Q: What is the target, and where does the binder sit?

A: It is a bacterial Pleckstrin homology domain-containing protein from Bacillota, possibly just one domain of it. The site is a long loop and the strands beside it, met by the two helices of a 67-residue minibinder. All structures and binding changes here come from computer prediction, with nothing measured in the lab.

Q: The target sequence is: MYKFDCVEINDDLDLFQIKQGTLGTFKINDIKNIKIAYEQADFKGKTKPFLHQYIGGASFFTAMEPKIYVGIKIITKTDEILAIYISNTPVLFNSSLYLNDEKIAKKVLKKFNTIIEQKKVV

The starting binder is: GPLTPEEKKAFSKAFFKKFGQNSSSLLNYIKDAIEENGKPSKEEMKIIRSYAQMLINDYERFKKIVA

Predicted complex (target, then binder):
Amino acid sequence: MYKFDCVEINDDLDLFQIKQGTLGTFKINDIKNIKIAYEQADFKGKTKPFLHQYIGGASFFTAMEPKIYVGIKIITKTDEILAIYISNTPVLFNSSLYLNDEKIAKKVLKKFNTIIEQKKVV
Amino acid sequence: GPLTPEEKKAFSKAFFKKFGQNSSSLLNYIKDAIEENGKPSKEEMKIIRSYAQMLINDYERFKKIVA
Repeated sequence: MYKFDCVEINDDLDLFQIKQGTLGTFKINDIKNIKIAYEQADFKGKTKPFLHQYIGGASFFTAMEPKIYVGIKIITKTDEILAIYISNTPVLFNSSLYLNDEKIAKKVLKKFNTIIEQKKVV
Repeated sequence: GPLTPEEKKAFSKAFFKKFGQNSSSLLNYIKDAIEENGKPSKEEMKIIRSYAQMLINDYERFKKIVA
């Protein structure tokens, strides 16, 4: 059992429970694709998750970076999109809050990828 | 006043650092769209075009400043 604020992963049962984003319990074996993704803050909760992704930094000439949510986008074997949001609030791209949320997202993604790769060997 | 050669060099270094990071981000977005579905969707293409235009506008403005 591996617990993060945003998701709980039970590799013994092949299950994960999303606590922030697409709430529910899902099978790890149903994951087709999993990656870190960034959502424009203005669209969070208003459109399909990660439809309006933030590509990268703002213009060189902009005074402020845009606000985003750092998360994990999962595509299931039935082509459903699941979202795990790491960010609790909007964060400015490349801010300390952004970098911390990205670090957590990398940890969560690494845990999922480790479990998925171990199941392929078995 | 107008930029000295040293100021132009420093400004260009800072500009291309950010421009390079942003260009890499766009390439990664396109790569991901291709990996997921073979090609970007209609909506993804709108996003790609918009971000590419921002990069073009940045470069055009940079050129005017260092001219």

What does the replacement D32Q do in helix 1?

A: The modelled interaction is about unchanged. Binder Asp32 forms a salt bridge with target Lys35, whereas neutral Gln only grazes Lys35 and Ile36. Binder Glu36 also loses its bridge to target Lys73, so these charge pairs seem dispensable. The starting design remains the running best.

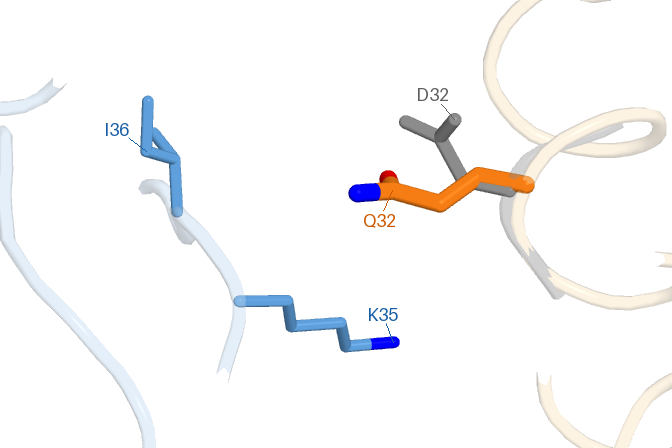
D32Q beside target Lys35 and Ile36, with the old binder overlaid on the new pose, the old side chain gray, the new one orange and target residues blue. The close-ups each come from a single predicted structure, whose polar contacts are dashed; only those that persist from model to model count as bonds in the text.

Q: What about A14R, S25N and N37G in helix 1, with S50K in helix 2?

A: Again there is no appreciable predicted change, and none is kept. Arg14 lies against target Phe60 as Ala did, Asn25 adds target Gly56 to its Ile55 contact, and positions 37 and 50 make no consistent contact. Binder Lys18 and Asn22 lose hydrogen bonds to the target backbone, and Leu26 leaves target Ile55. Opposing effects may cancel.

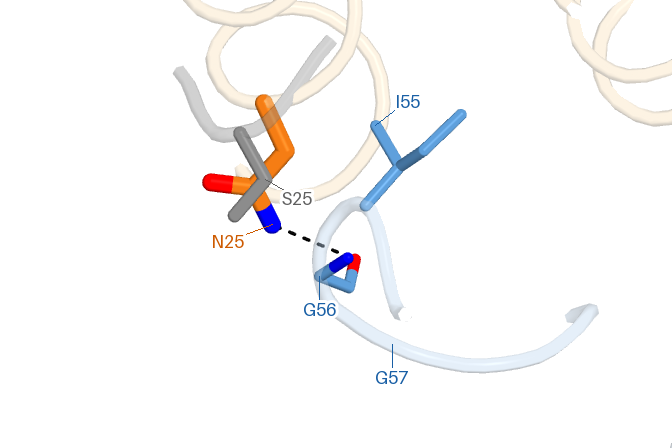
S25N with target Ile55, Gly56 and Gly57.

Q: And N22Q, in helix 1?

A: That brings a predicted gain and becomes the running best. Asn22 hydrogen-bonds to the backbone of target Gly57 and Ala58. Gln keeps the Ala58 bond and reaches Gly56 instead, while binder Tyr51 trades its Gly56 contact for a bond to the target Ile55 backbone. The longer amide probably fits this glycine-rich stretch better.

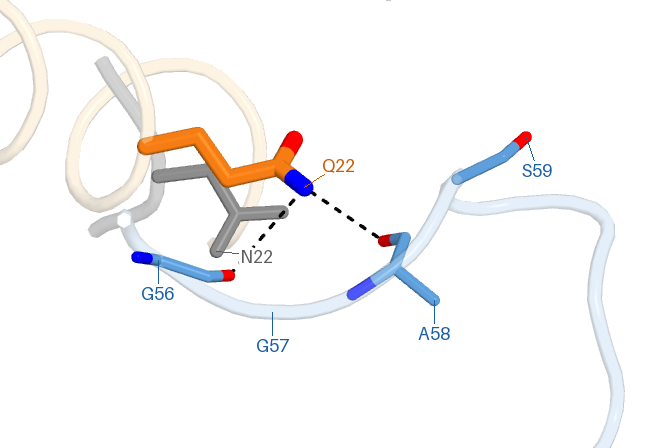
N22Q with target Gly56, Gly57, Ala58 and Ser59.

Q: How do F11L, F15A and S25D in helix 1 fare with Y51F in helix 2?

A: The predicted loss is large, and the binder can no longer be placed reliably. In the running best, Phe11 and Phe15 cover target Phe60, Ser25 touches target Ile55, and Tyr51 bonds to the loop backbone. Shrinking the aromatics and removing the tyrosine hydroxyl could both hurt, but this step cannot assign blame.

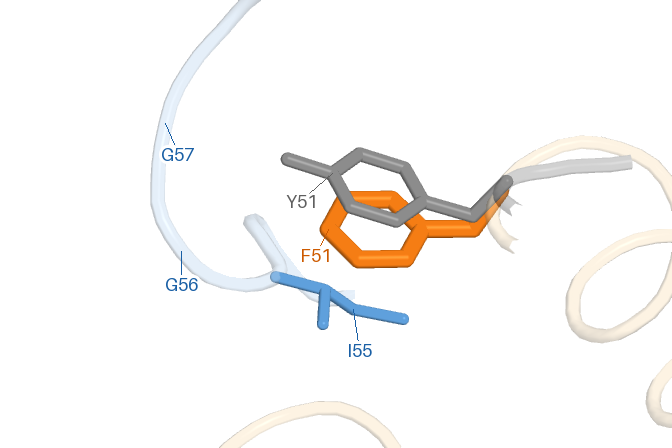
Y51F with target Ile55, Gly56 and Gly57.

Q: What follows from D58E and R61M, both in helix 2?

A: The modelled interaction gets much weaker. Like Asp, Glu58 hydrogen-bonds to target Ser59 and the Phe60 backbone, and Met61 rests on target Phe61 as Arg did. However, binder Tyr51 loses its bond to target Gly57, and binder Met54 leaves target Ala58. The helix may sit less well, though the contacts hardly explain so large a drop.

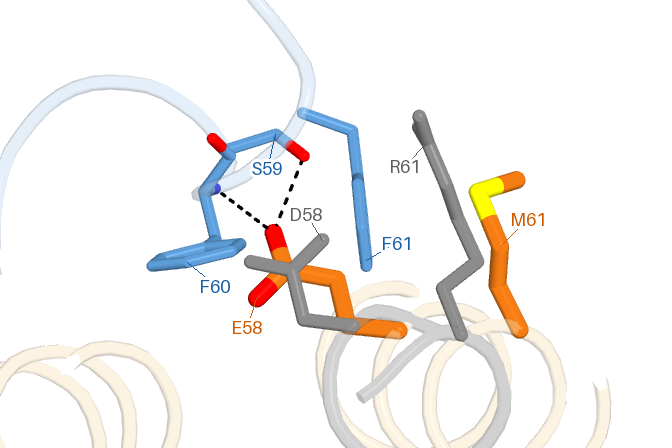
D58E and R61M with target Ser59, Phe60 and Phe61.

Q: How does K18L fare in helix 1?

A: It gives a predicted loss. Lys18 lies along target Phe60, bonds to the Ala58 backbone and forms a salt bridge with Glu65. Leu keeps only the Phe60 contact. Elsewhere, binder Tyr51 shifts from target Ile55's backbone to Gly56's, Tyr29 loses a bond to target Leu51, and Glu36 gains a bridge to target Lys35. The missing charged tip is the likeliest cause.

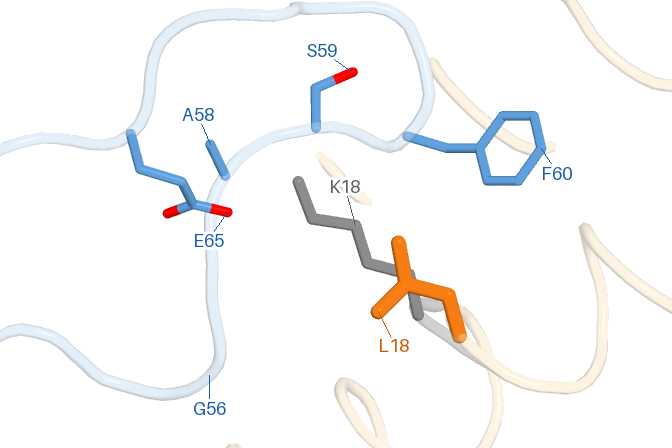
K18L with target Gly56, Ala58, Ser59, Phe60 and Glu65.

Q: What about F15A alone?

A: The modelled interaction weakens. Ala15 still touches target Phe60, but a methyl group presumably buries much less of that ring than Phe does. This replacement may account for part of the earlier combined loss.

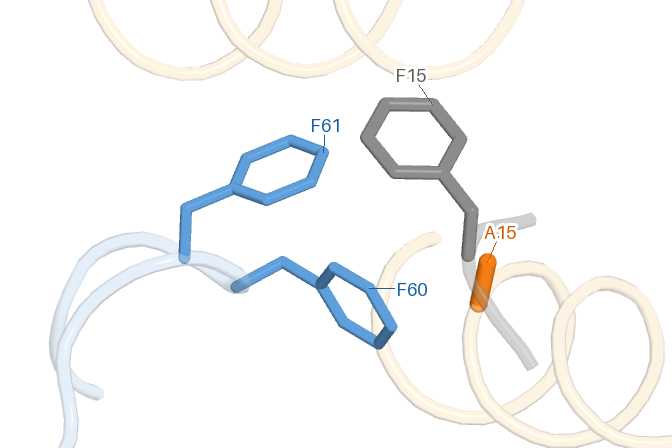
F15A with target Phe60 and Phe61.

Q: And K18F?

A: A large predicted loss results, with no trustworthy pose. A ring might suit target Phe60, but it cannot reproduce lysine's bonds to target Ala58 and Glu65. Its bulk may be why it fares worse than Leu.

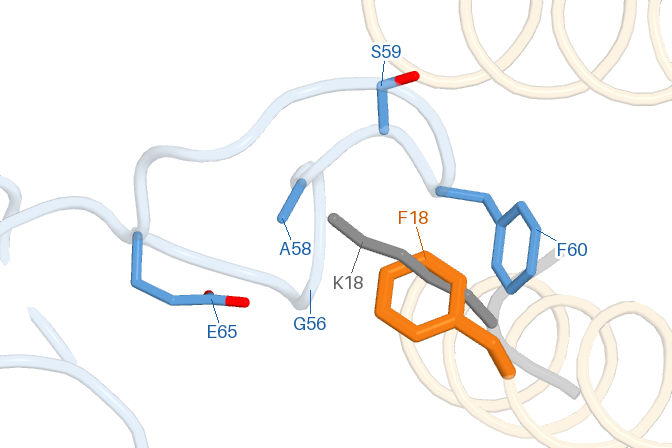
K18F with target Gly56, Ala58, Ser59, Phe60 and Glu65.

Q: What happens with Y51R and R61Y in helix 2?

A: The modelled interaction gets stronger, and both enter the running best. Like Tyr, Arg51 touches target Ile55 and bonds to the Ile55 and Gly57 backbone. Tyr61 takes over the contact with target Phe61, while binder Met54 leaves target Ala58. Arginine is well suited to backbone carbonyls, but such similar contacts do not reveal which replacement helps.

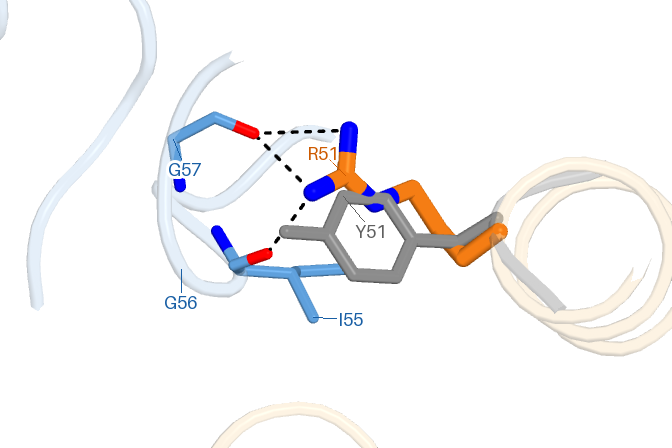
Y51R with target Ile55, Gly56 and Gly57.

Q: What does E44S do, early in helix 2?

A: It causes a large predicted loss and leaves the pose uncertain. Glu44 only brushes target Leu51, so contacts do not explain this. Serine favors helices less than glutamate, so an effect on the binder's own structure is possible.

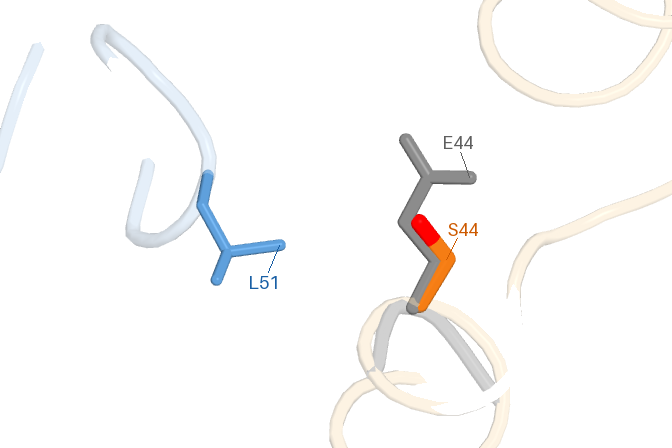
E44S near target Leu51, with the variant overlaid on the earlier pose.

Q: And R51M?

A: The modelled interaction becomes far weaker, with no dependable placement. Met is long and could cover target Ile55, but it cannot donate Arg51's hydrogen bonds to the loop backbone. Since Tyr also makes those bonds, a donor seems to matter here.

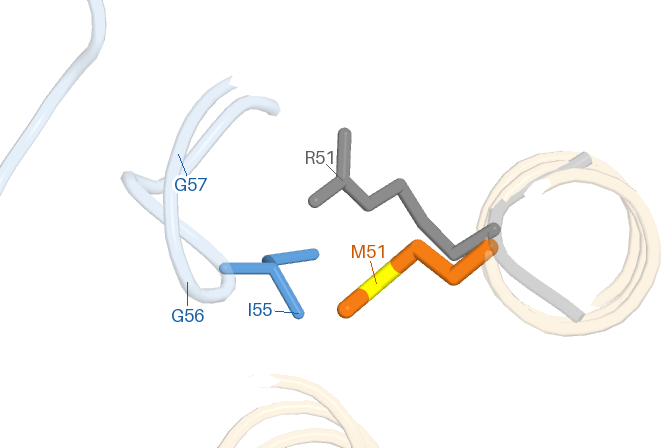
R51M with target Ile55, Gly56 and Gly57, overlaid on the earlier pose.

Q: How about K18L, L26W and Y29F in helix 1, plus F62W in helix 2?

A: Together they give a large predicted loss, and the pose is unresolved. K18L is already unfavorable alone. Trp may crowd the spot where Leu26 meets target Ile55, and Phe29 lacks the hydroxyl for bonding to target Leu51's backbone. Binder Phe62 only skims target Phe61. Their separate shares are unknown.

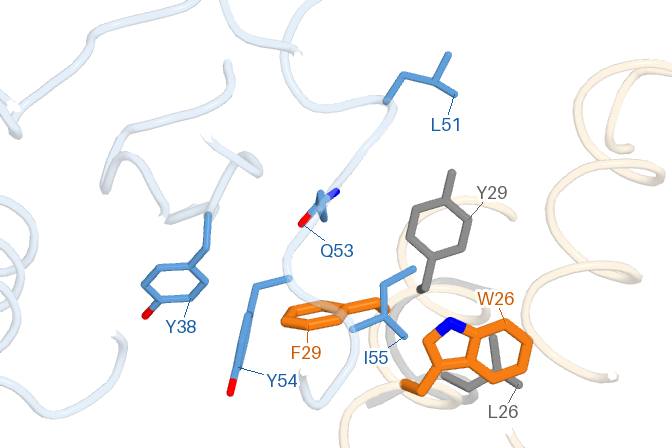
Y29F and L26W with target Tyr38, Leu51, Gln53, Tyr54 and Ile55, overlaid on the earlier pose.

Q: What does S25D do by itself?

A: It yields a predicted gain and joins the running best. Ser25 only touches target Ile55. Asp keeps that contact and adds a hydrogen bond to the Gly56 backbone, plausibly steadying the loop. Its earlier appearance in a losing combination says little about its own worth.

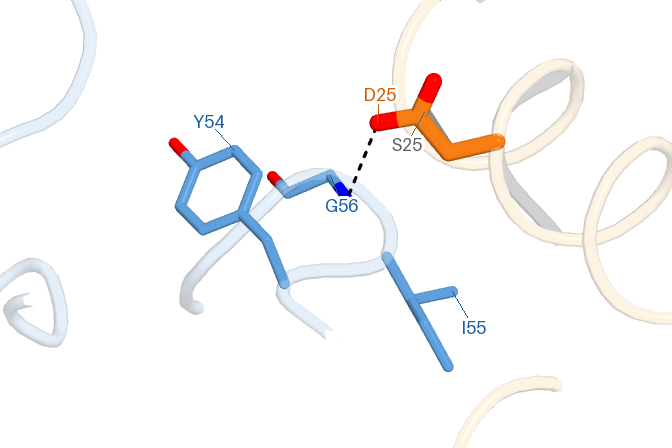
S25D with target Tyr54, Ile55 and Gly56.

Q: What about K18Q with D25E?

A: The modelled interaction weakens sharply, and no convincing pose emerges. Gln18 is polar but cannot form the salt bridge to target Glu65, while the longer Glu25 may overshoot target Gly56. Either or both could be responsible.

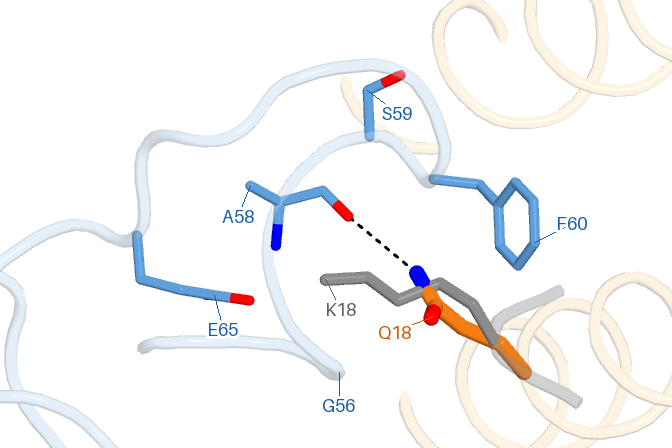
K18Q with target Gly56, Ala58, Ser59, Phe60 and Glu65.

Q: And I47V, in helix 2?

A: That is a predicted loss. In the running best, Ile47 nestles against target Leu51 and His52. Val, one carbon smaller, reaches only Leu51, suggesting that this spot needs filling.

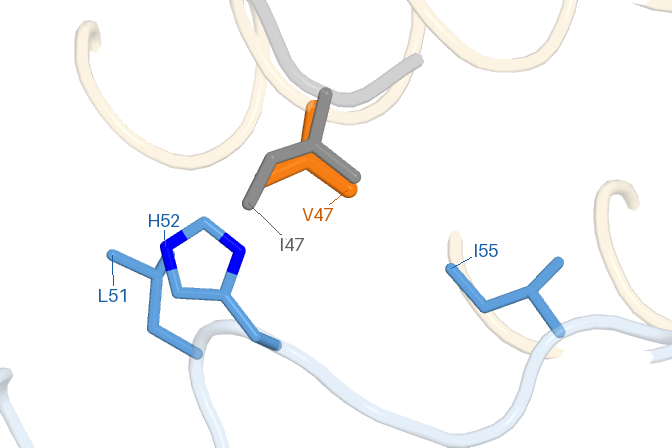
I47V with target Leu51, His52 and Ile55.

Q: How does Y29F fare with E43I, E44S and D58F in helix 2?

A: The predicted loss is large, and the binder's position is unclear. Tyr29, Glu43 and Glu44 all border target Leu51, and Phe58 cannot make Asp's hydrogen bonds to target Ser59 and Phe60. E44S alone gives a large loss, so the others cannot be judged.

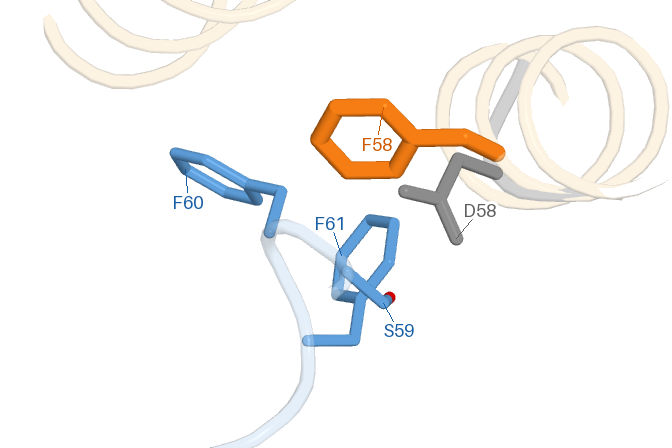
D58F with target Ser59, Phe60 and Phe61, overlaid on the earlier pose.

Q: What does A14R do alone?

A: The modelled interaction holds about level, so the running best stands. Both Ala and Arg touch target Phe60, and the longer side chain finds no new partner.

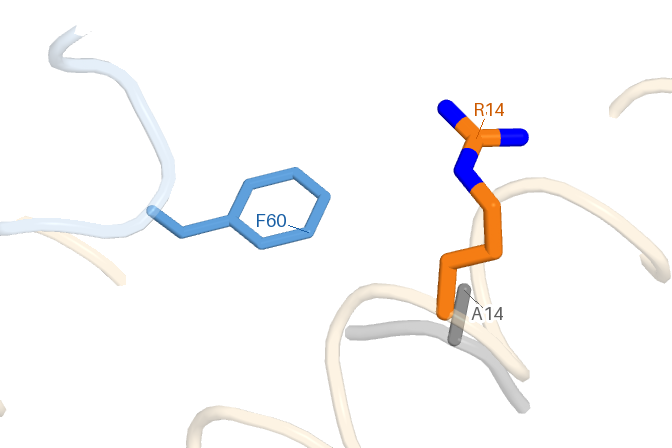
A14R with target Phe60.

Q: And A14R with N57D, Y61R and F62Y in helix 2?

A: This step gives a predicted gain, and all are kept. Arg14 stays against target Phe60, position 57 makes no lasting target contact, the restored Arg61 lies on target Phe61, and Tyr62 skims that ring as Phe did. The contacts do not explain the gain. A14R is neutral alone, which points to the other replacements or the combination.

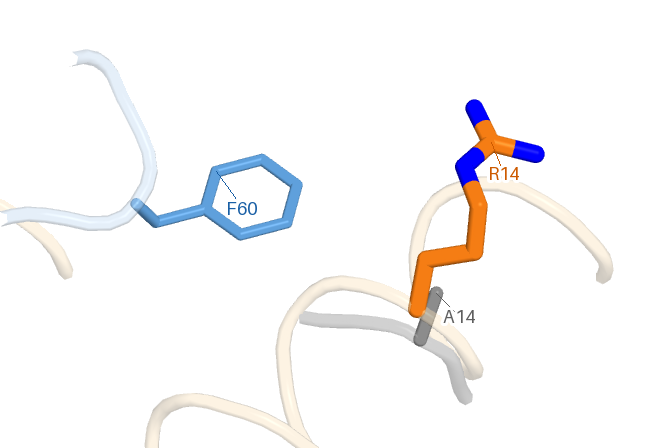
A14R beside target Phe60.

Q: Which design comes out best overall?

A: The one from that step, carrying A14R, N22Q, S25D, Y51R, N57D and F62Y. Its modelled interaction is much stronger than the starting design's and its interface is confidently predicted, though real binding is untested.

Its sequence is: GPLTPEEKKAFSKRFFKKFGQQSSDLLNYIKDAIEENGKPSKEEMKIIRSRAQMLIDDYERYKKIVA

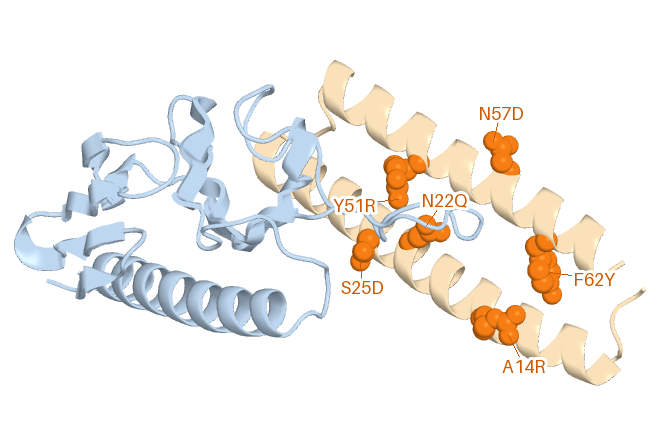
The final complex, with the target pale blue, the binder pale orange and side chains that differ from the start as orange spheres.

Q: What does this target want from a binder?

A: The predictions favor hydrogen bonds to the loop backbone from target Ile55 to Ala58. These come from binder Gln22, Asp25 and a long donor at 51, Arg or Tyr. They also favor Lys18, which combines a backbone bond with contact to target Phe60 and a salt bridge to Glu65.

Around that polar center, they favor well-filled hydrophobic contacts: binder Phe15 against target Phe60, and Ile47 against target Leu51 and His52. Binder Phe11, Leu26, Tyr29 and Asp58 also line the interface and are sensible to retain, although they change only in groups. Position 14 accepts Ala or Arg, position 61 Arg or Tyr, and the charge at 32 appears optional.

The predictions argue against hydrophobic replacements at 18, Met at 51, smaller side chains at 15 or 47, the D58E and R61M pair, and Ser at 44, even though that position scarcely meets the target.